The target was a MoaD/ThiS family protein from the TACK group.

Target sequence: MKEIKVRIYPDLKNVMVIEVNTLSVKEVLETLKDVLKLQGQYVIVKNGKILGDEEYISNHDEITLVPVIEGG

Starting nanobody, numbered sequentially along its chain: QVQLVESGGGSVQAGGSLRLSCVASGDIFRLLQMGWFRQAPGKEREGVAALLTVNNIEYYADSVKGRFTVSLDNAKNTVYLQMNSLKPEDTALYYCAAGRVVTPRWDRPEAYAYWGQGTQVTVSA

Modelled complex:
């Protein structure tokens, strides 16, 4: 079982431990979007850096979901 | 060392309503996901409804959507299941469950570490 710690910007005080099947950024975003019923687009931030879809995180990593602000 | 105590079960006729309560006590820090399960005789325990304690996102089995509502009262550490428009097929032993990990598999018993002893709901035709 793989677990990660997740915060959702701007609420940085609340940390959720969430079970994921894979550690790819793309699939983690899909899982988090489904579980947290998120609307719109998000990026994963780890250690102050935005991670691309092709990157991977590690088991037990702590990440922040940040909404993508789109024009219009 | 989390204790979950259900109450509110009973007998009603089809179309009736019941409200189940589950009081959590003990080491309740970071209980992140709480849910309701039910088990009829001869059947597997199935997930009914669940919520995330941080942001109150709710999940429902298709069979109960629109009829049942799960909710949380943080001040009382109590999770409720409001059951409306009850049907005979809702008859089961209802369990409260809690876990410290959020999972897409909210309806699977293995996702939850803590369980109550159950409260019986019986719905007559």
């Amino acid at each position: 079982m793989k677990e990660i710690k997740v915060r959702i910007y701007p609420d940085l005080k609340n940390v959720m431990v969430i079970e994921v099947n894979t550690l790819s950024v793309k699939e983690v975003l899909e899982t988090l979007k489904d579980v947290l019923k998120l609307q719109g687009q998000y990026v994963i931030v780890k250690n102050g850096k935005i991670l691309g879809d092709e990157e991977y995180i590690s088991n037990h990593d702590e990440i922040t979901l940040v909404p993508v602000i789109e024009g219009g | 060392q989390v204790q979950l105590v259900e109450s509110g079960g009973g007998s009603v006729q089809a179309g009736g309503s019941l409200r189940l309560s589950c009081v959590a006590s003990g080491d309740i820090f970071r209980l992140l996901q709480m849910g309701w399960f039910r088990q009829a005789p001869g059947k597997e325990r199935e997930g009914v409804a669940a919520l995330l304690t941080v942001n109150n996102i709710e999940y429902y089995a298709d069979s109960v959507k629109g009829r049942f509502t799960v909710s949380l009262d943080n001040a009382k550490n109590t999770v409720y299941l409001q059951m409306n428009s009850l049907k005979p097929e809702d008859t089961a032993l209802y369990y409260c469950a809690a876990g410290r990990v959020v999972t897409p598999r909210w309806d699977r018993p293995e996702a939850y570490a803590y369980w109550g002893q159950g409260t019986q709901v019986t719905v007559s035709a």

All structures and outcomes described here are model-based predictions, and none was tested experimentally.

## Variant 1: V101H

According to the structural model, V101H greatly decreased binding relative to the starting design, which remained the incumbent, or best design so far. The binder's Val101, in CDR3, had packed against the target's strand residues Glu3, Val17, Ile18 and Glu19. With histidine, the complex could not be modelled with confidence. A larger, more polar ring probably fitted poorly where a compact hydrocarbon had rested.

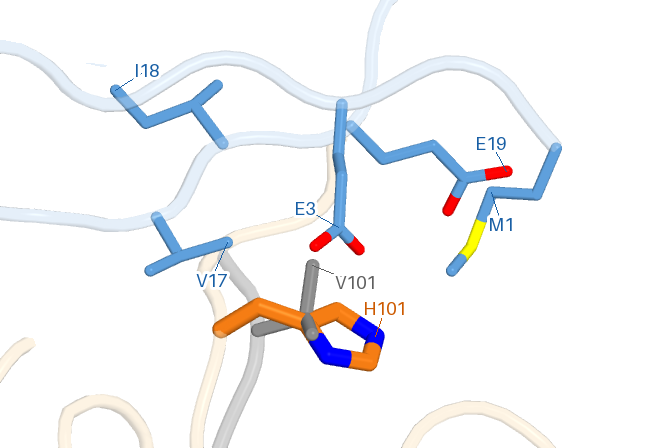
V101H is shown with the old side chain in gray, the new one in orange, and the target's Met1, Glu3, Val17, Ile18 and Glu19 in blue. Dashes in these pictures mark polar contacts in a single prediction; a bond that most other predictions lack is treated as absent in the text.

## Variant 2: V101E

Carrying V101E, the binder was predicted to bind far worse than the incumbent. No dependable arrangement of the two proteins emerged. Glutamate would have brought a negative charge close to the target's Glu3 and Glu19 while giving up valine's hydrophobic contact with Val17 and Ile18. Together with the histidine result, this suggested a preference for a small, nonpolar side chain.

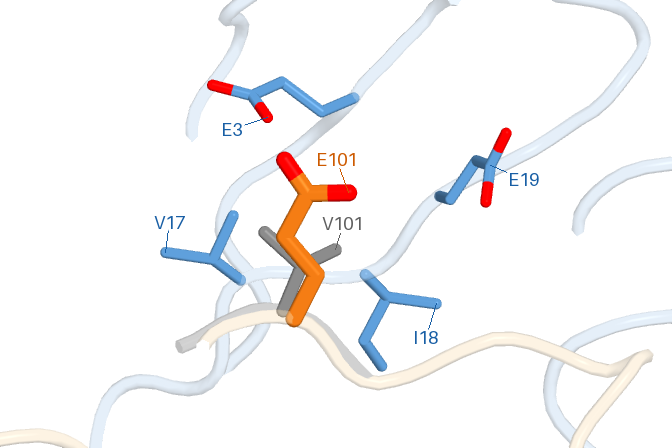
V101E is shown beside the target's Glu3, Val17, Ile18 and Glu19.

## Variant 3: L32K

With L32K, the predicted affinity for the target fell sharply. The binder's Leu32, in CDR1, had lain against the target's Met16 and Val17, whereas the lysine variant had no reliable placement. Those two target side chains offer nothing to balance a positive charge, so confining lysine beside them may have been costly.

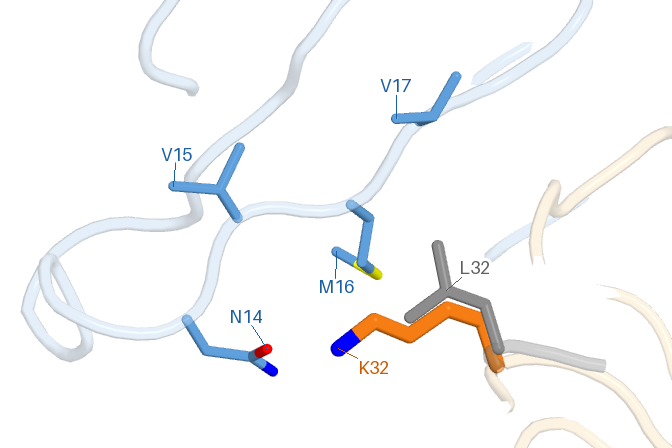
L32K is shown with the target's Asn14, Val15, Met16 and Val17.

## Variant 4: L52D

The predicted outcome of L52D was a large loss of binding. The binder's Leu52, in CDR2, had only grazed the target's helical Val35 and Leu36, yet aspartate left the binding geometry uncertain. So light a contact hardly explained the size of the loss. Leucine may also have supported the neighbouring binder loops, a role that a short, charged side chain would fill poorly.

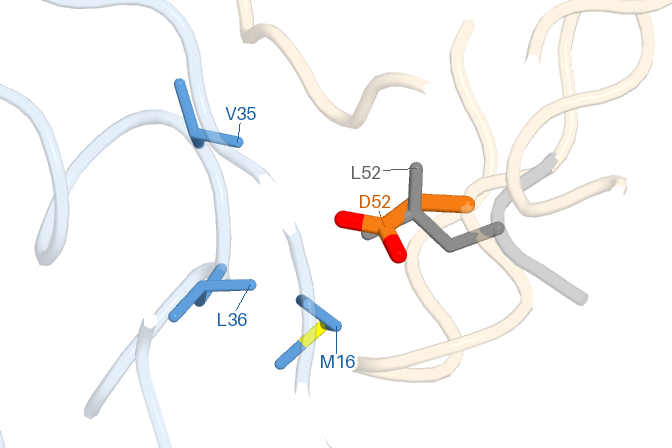
L52D is shown laid onto the earlier design's pose, with the target's Met16, Val35 and Leu36.

## Variant 5: L32H

In the structural model, L32H decreased binding to the target. Leucine's packing against the target's Met16 and Val17 gave way to a complex too uncertain to interpret. Histidine's flat, rigid ring may have been hard to seat against this strand, although the predicted penalty was smaller than for lysine.

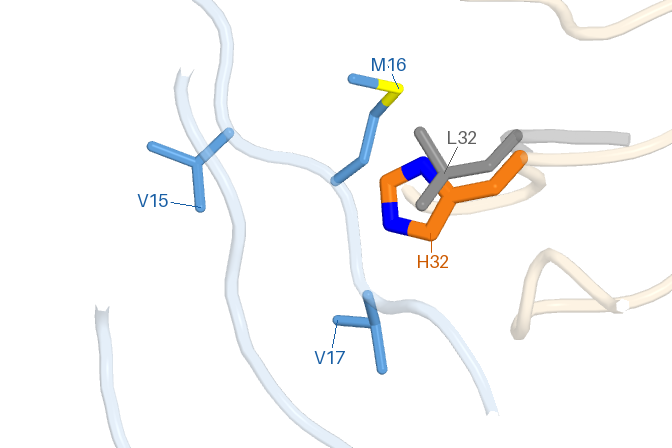
L32H is shown beside the target's Val15, Met16 and Val17.

## Variant 6: Y59L

The binder carrying Y59L was expected to bind much more weakly than the incumbent. Its Tyr59, in CDR2, had hydrogen-bonded to the backbone of the target's Val35 and packed against Lys37. The leucine variant yielded no trustworthy complex. Leucine lacks both the hydroxyl needed for that bond and the broad ring that can lie along a lysine side chain, and either loss could have mattered.

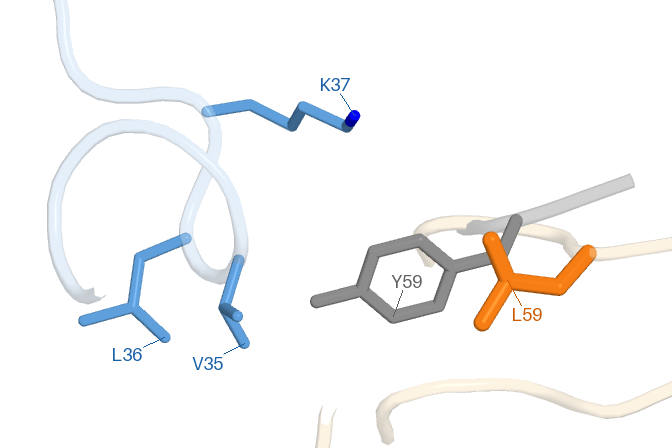
Y59L is shown with the target's Val35, Leu36 and Lys37.

## Variant 7: I57T

With I57T, the computed affinity fell. The binder's Ile57, in CDR2, had rested on the target's Leu36 and Lys37, at the end of a helix, but the threonine variant could not be placed confidently. Threonine keeps isoleucine's branch at the beta carbon, next to the backbone, but is smaller and carries a hydroxyl. That polar group was probably a poor match for leucine and the hydrocarbon stem of lysine.

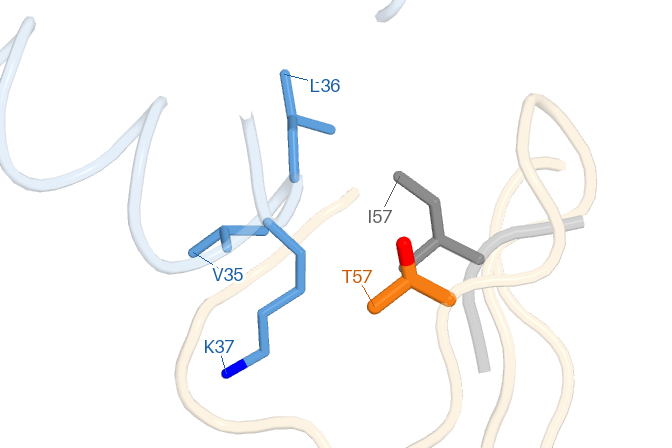
I57T is shown near the target's Val35, Leu36 and Lys37.

## Variant 8: I57V

The outcome of I57V was no real change in predicted binding, and the incumbent stayed. Valine kept isoleucine's contact with the target's Lys37 but no longer packed on Leu36. Elsewhere, the binder's Arg105 gained a salt bridge to the target's Glu19, which may have offset that loss. Because valine and threonine are nearly the same size, the pair pointed to polarity as threonine's drawback.

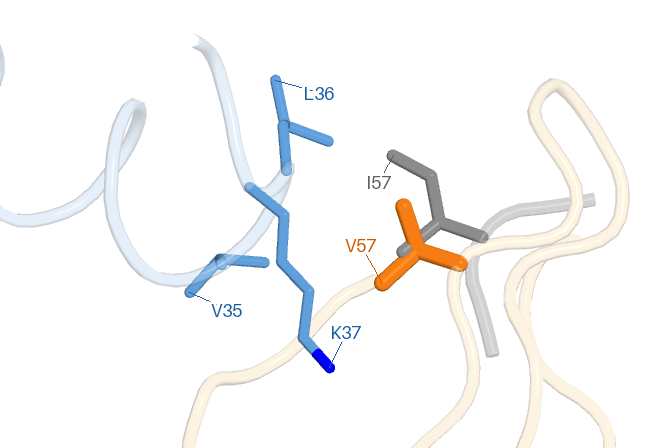
I57V is shown alongside the target's Val35, Leu36 and Lys37.

## Variant 9: L32I

According to the model, L32I strongly decreased binding. Where leucine had packed on the target's Met16 and Val17, its isomer gave no convincing bound structure. Hydrophobicity alone was evidently not enough. Moving the branch next to the backbone may have crowded the site or altered the shape of CDR1.

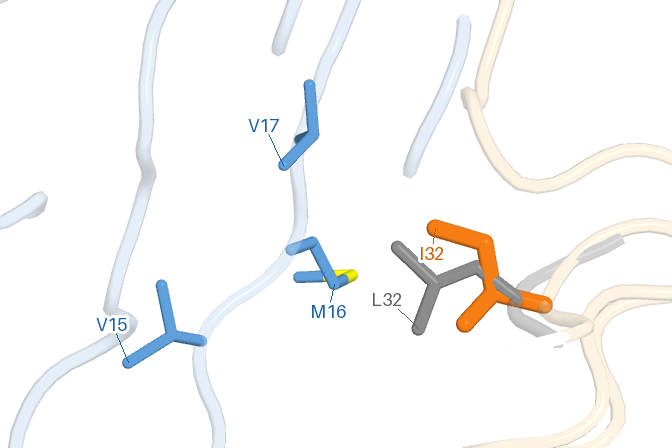
L32I is shown with the target's Val15, Met16 and Val17.

## Variant 10: T103S

Carrying T103S, the binder was predicted to bind far better than the incumbent, and this variant took its place. The binder's Thr103, in CDR3, had both hydrogen-bonded to the target's Glu19 and packed against it. Serine kept the hydrogen bond without the packing, while the neighbouring binder residue Pro104 gained a contact with Glu19. Removing threonine's methyl group may have let the loop settle more comfortably while preserving the hydroxyl that suits an acidic partner.

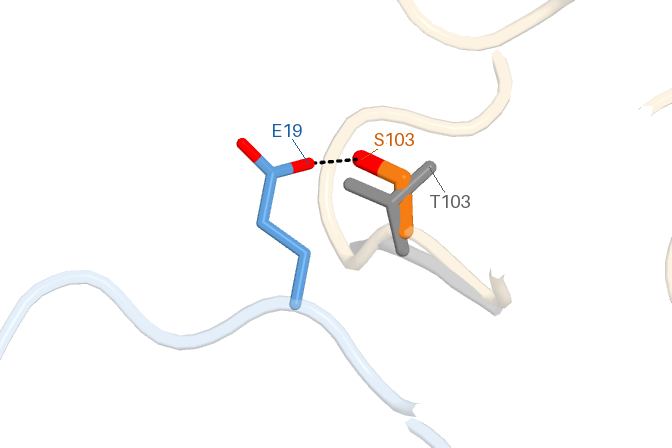
T103S is shown beside the target's Glu19.

## Variant 11: L32G

With L32G added to the T103S design, the modelled affinity stayed about where it was, and the mutation was not kept. Glycine made no lasting contact with the target, giving up leucine's packing on Met16 and Val17. Meanwhile, the binder's Arg100 formed a salt bridge with the target's Glu3, possibly in compensation. An empty site seemed easier to tolerate than an ill-fitting side chain, which suggested that the earlier losses here involved more than the removal of leucine.

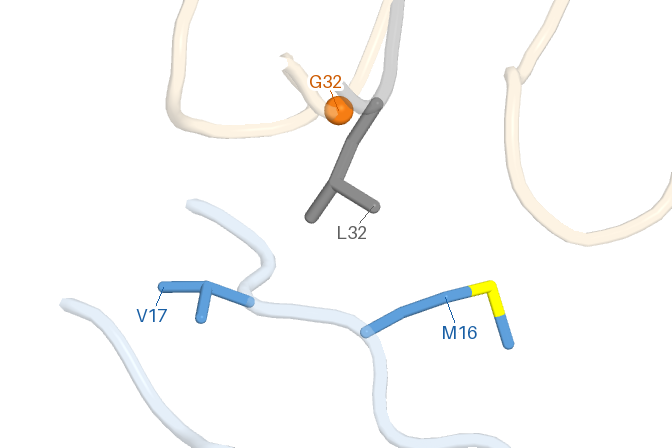
L32G is shown near the target's Met16 and Val17.

## Variant 12: I57L

The computed outcome of I57L was a large loss of binding. Leucine packed on the target's Leu36 and Lys37 just as isoleucine had, so the contacts did not explain the result. Taken with valine and threonine, it suggested that this binder position needed a side chain that was both nonpolar and beta-branched, perhaps to hold the local backbone in shape.

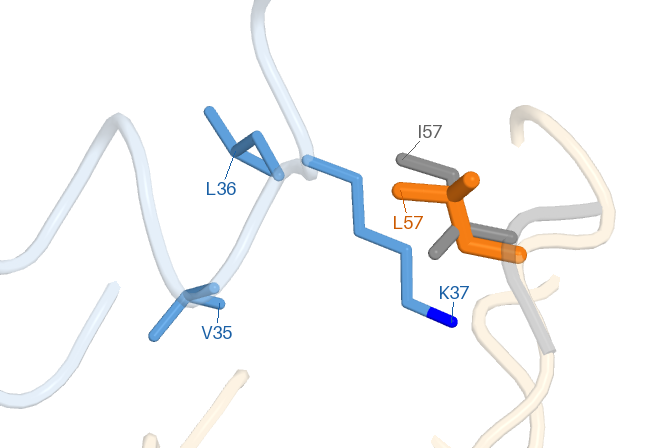
I57L is shown with the target's Val35, Leu36 and Lys37.

## Variant 13: R105Q

The structural model indicated that R105Q decreased binding. The binder's Arg105, in CDR3, had only brushed the target's Asn21, and glutamine made no persistent contact at all. That small difference was a weak explanation. Arginine had reached the target's Glu19 in the I57V variant, however, so its positive charge may have been useful near this acidic residue even without a fixed salt bridge.

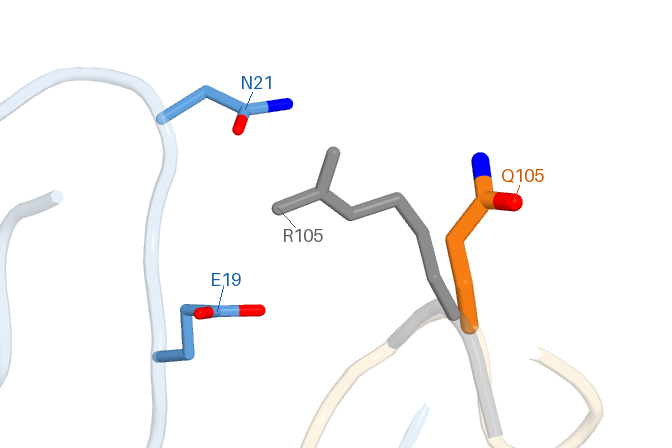
R105Q is shown near the target's Glu19 and Asn21.

## Variant 14: L52Y

Carrying L52Y, the binder was computed to bind far worse than the incumbent. Leucine's glancing contact with the target's Val35 and Leu36 did not grow into a larger one, and the complex instead became uncertain. Since both small, charged aspartate and bulky tyrosine fared badly, the position probably required a nonpolar side chain of about leucine's size.

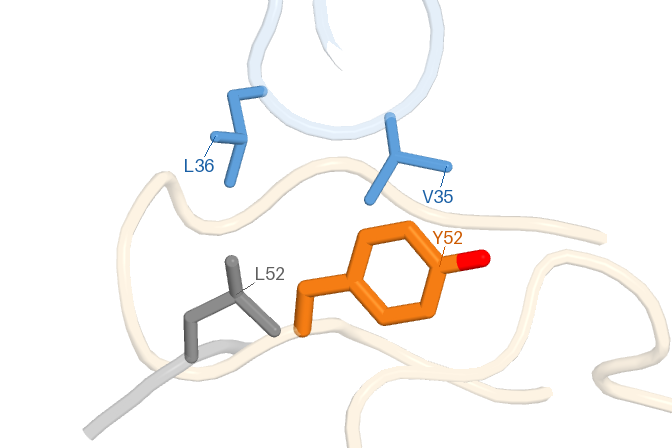
L52Y is shown beside the target's Val35 and Leu36.

## Variant 15: V102H

With V102H, the expected affinity dropped steeply. The binder's Val102, in CDR3, had made backbone-to-backbone hydrogen bonds with the target's Val17 and Glu19, as in a pair of beta strands, while its side chain packed on Ile18. The histidine variant had no well-defined binding mode. Histidine can make the same backbone bonds in principle, so the likelier problem was a polar ring against hydrophobic Ile18, perhaps along with a weaker preference for strand geometry.

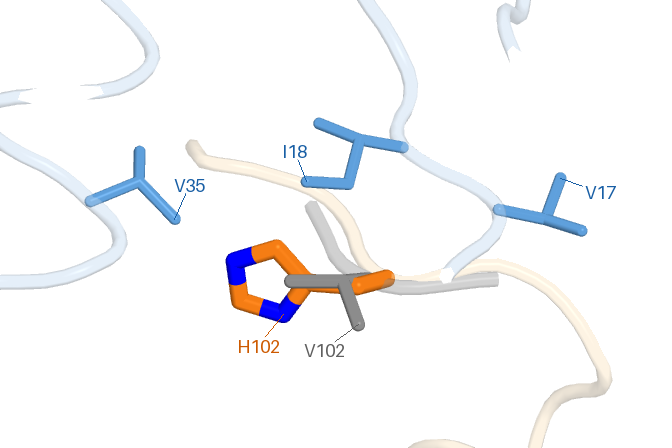
V102H is shown with the target's Val17, Ile18 and Val35.

## Variant 16: V102I

The predicted outcome of V102I was a gain in binding, making T103S/V102I the incumbent. Isoleucine preserved valine's backbone bonds to the target's Val17 and Glu19 and its packing on Ile18, and it also reached Met16. The binder's Val101 lost its contact with the target's Glu3 in this model. One extra carbon apparently covered more hydrophobic surface while retaining the beta branch that favors a strand.

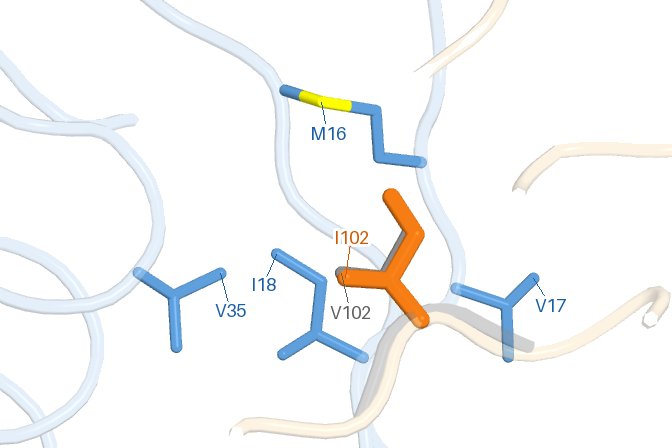
V102I is shown with the target's Met16, Val17, Ile18 and Val35.

## Variant 17: L32Q

According to the structural model, L32Q increased binding, and it was kept. Glutamine packed on the target's Met16 and Val17 as leucine had, and added hydrogen bonds to the backbone of Val15 and Val17. A salt bridge between the binder's Arg105 and the target's Glu19, seen in a model of the incumbent, was lost. Glutamine's flexible stem and neutral amide probably matched the strand's exposed backbone in a way that lysine, histidine and isoleucine could not.

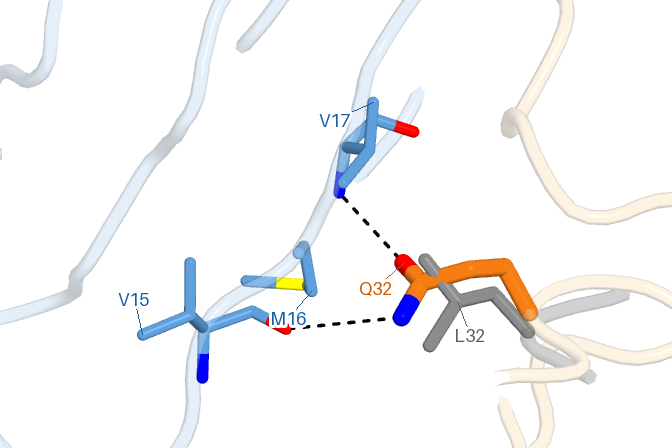
L32Q is shown beside the target's Val15, Met16 and Val17.

## What the predictions favor

The best design overall carried L32Q/V102I/T103S. Its modelled interface was confident, and it was predicted to bind far better than the starting nanobody.

Final sequence: QVQLVESGGGSVQAGGSLRLSCVASGDIFRLQQMGWFRQAPGKEREGVAALLTVNNIEYYADSVKGRFTVSLDNAKNTVYLQMNSLKPEDTALYYCAAGRVISPRWDRPEAYAYWGQGTQVTVSA

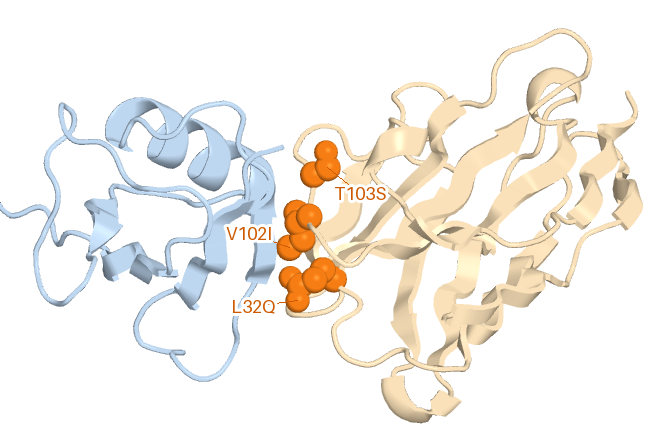
The final complex is shown with the target in pale blue, the binder in pale orange, and the side chains that differ from the start as orange spheres.

The predictions favored a binder that engaged both the backbone and the side chains of the target's strand from Met16 to Glu19. In the binder's CDR3, this meant compact valine at 101, which touched the target's Glu3 again in the final model, and a nonpolar, beta-branched residue at 102, preferably isoleucine. Serine at 103 supplied a small hydroxyl for the target's Glu19, Pro104 packed on its Glu19 and Val35, and arginine was preferred to glutamine at 105. In CDR1, glutamine at 32 combined packing with hydrogen bonds to the target backbone.

The binder's CDR2 held the second patch, the target's Val35 to Lys37. The models favored isoleucine or valine at 57, tyrosine at 59, and leucine at 52 despite its light contact. The binder's Glu58 made a backbone hydrogen bond to the target's Lys37, and its Val54 packed on the target's Asn14 and Met16, though neither position was varied.

The predictions argued against charged or bulky residues at binder positions 52 and 101, histidine at 102, a polar group at 57, leucine at 59, and lysine or histidine at 32. They also warned against treating leucine and isoleucine as interchangeable, since swapping one for the other at either 32 or 57 sharply reduced predicted binding.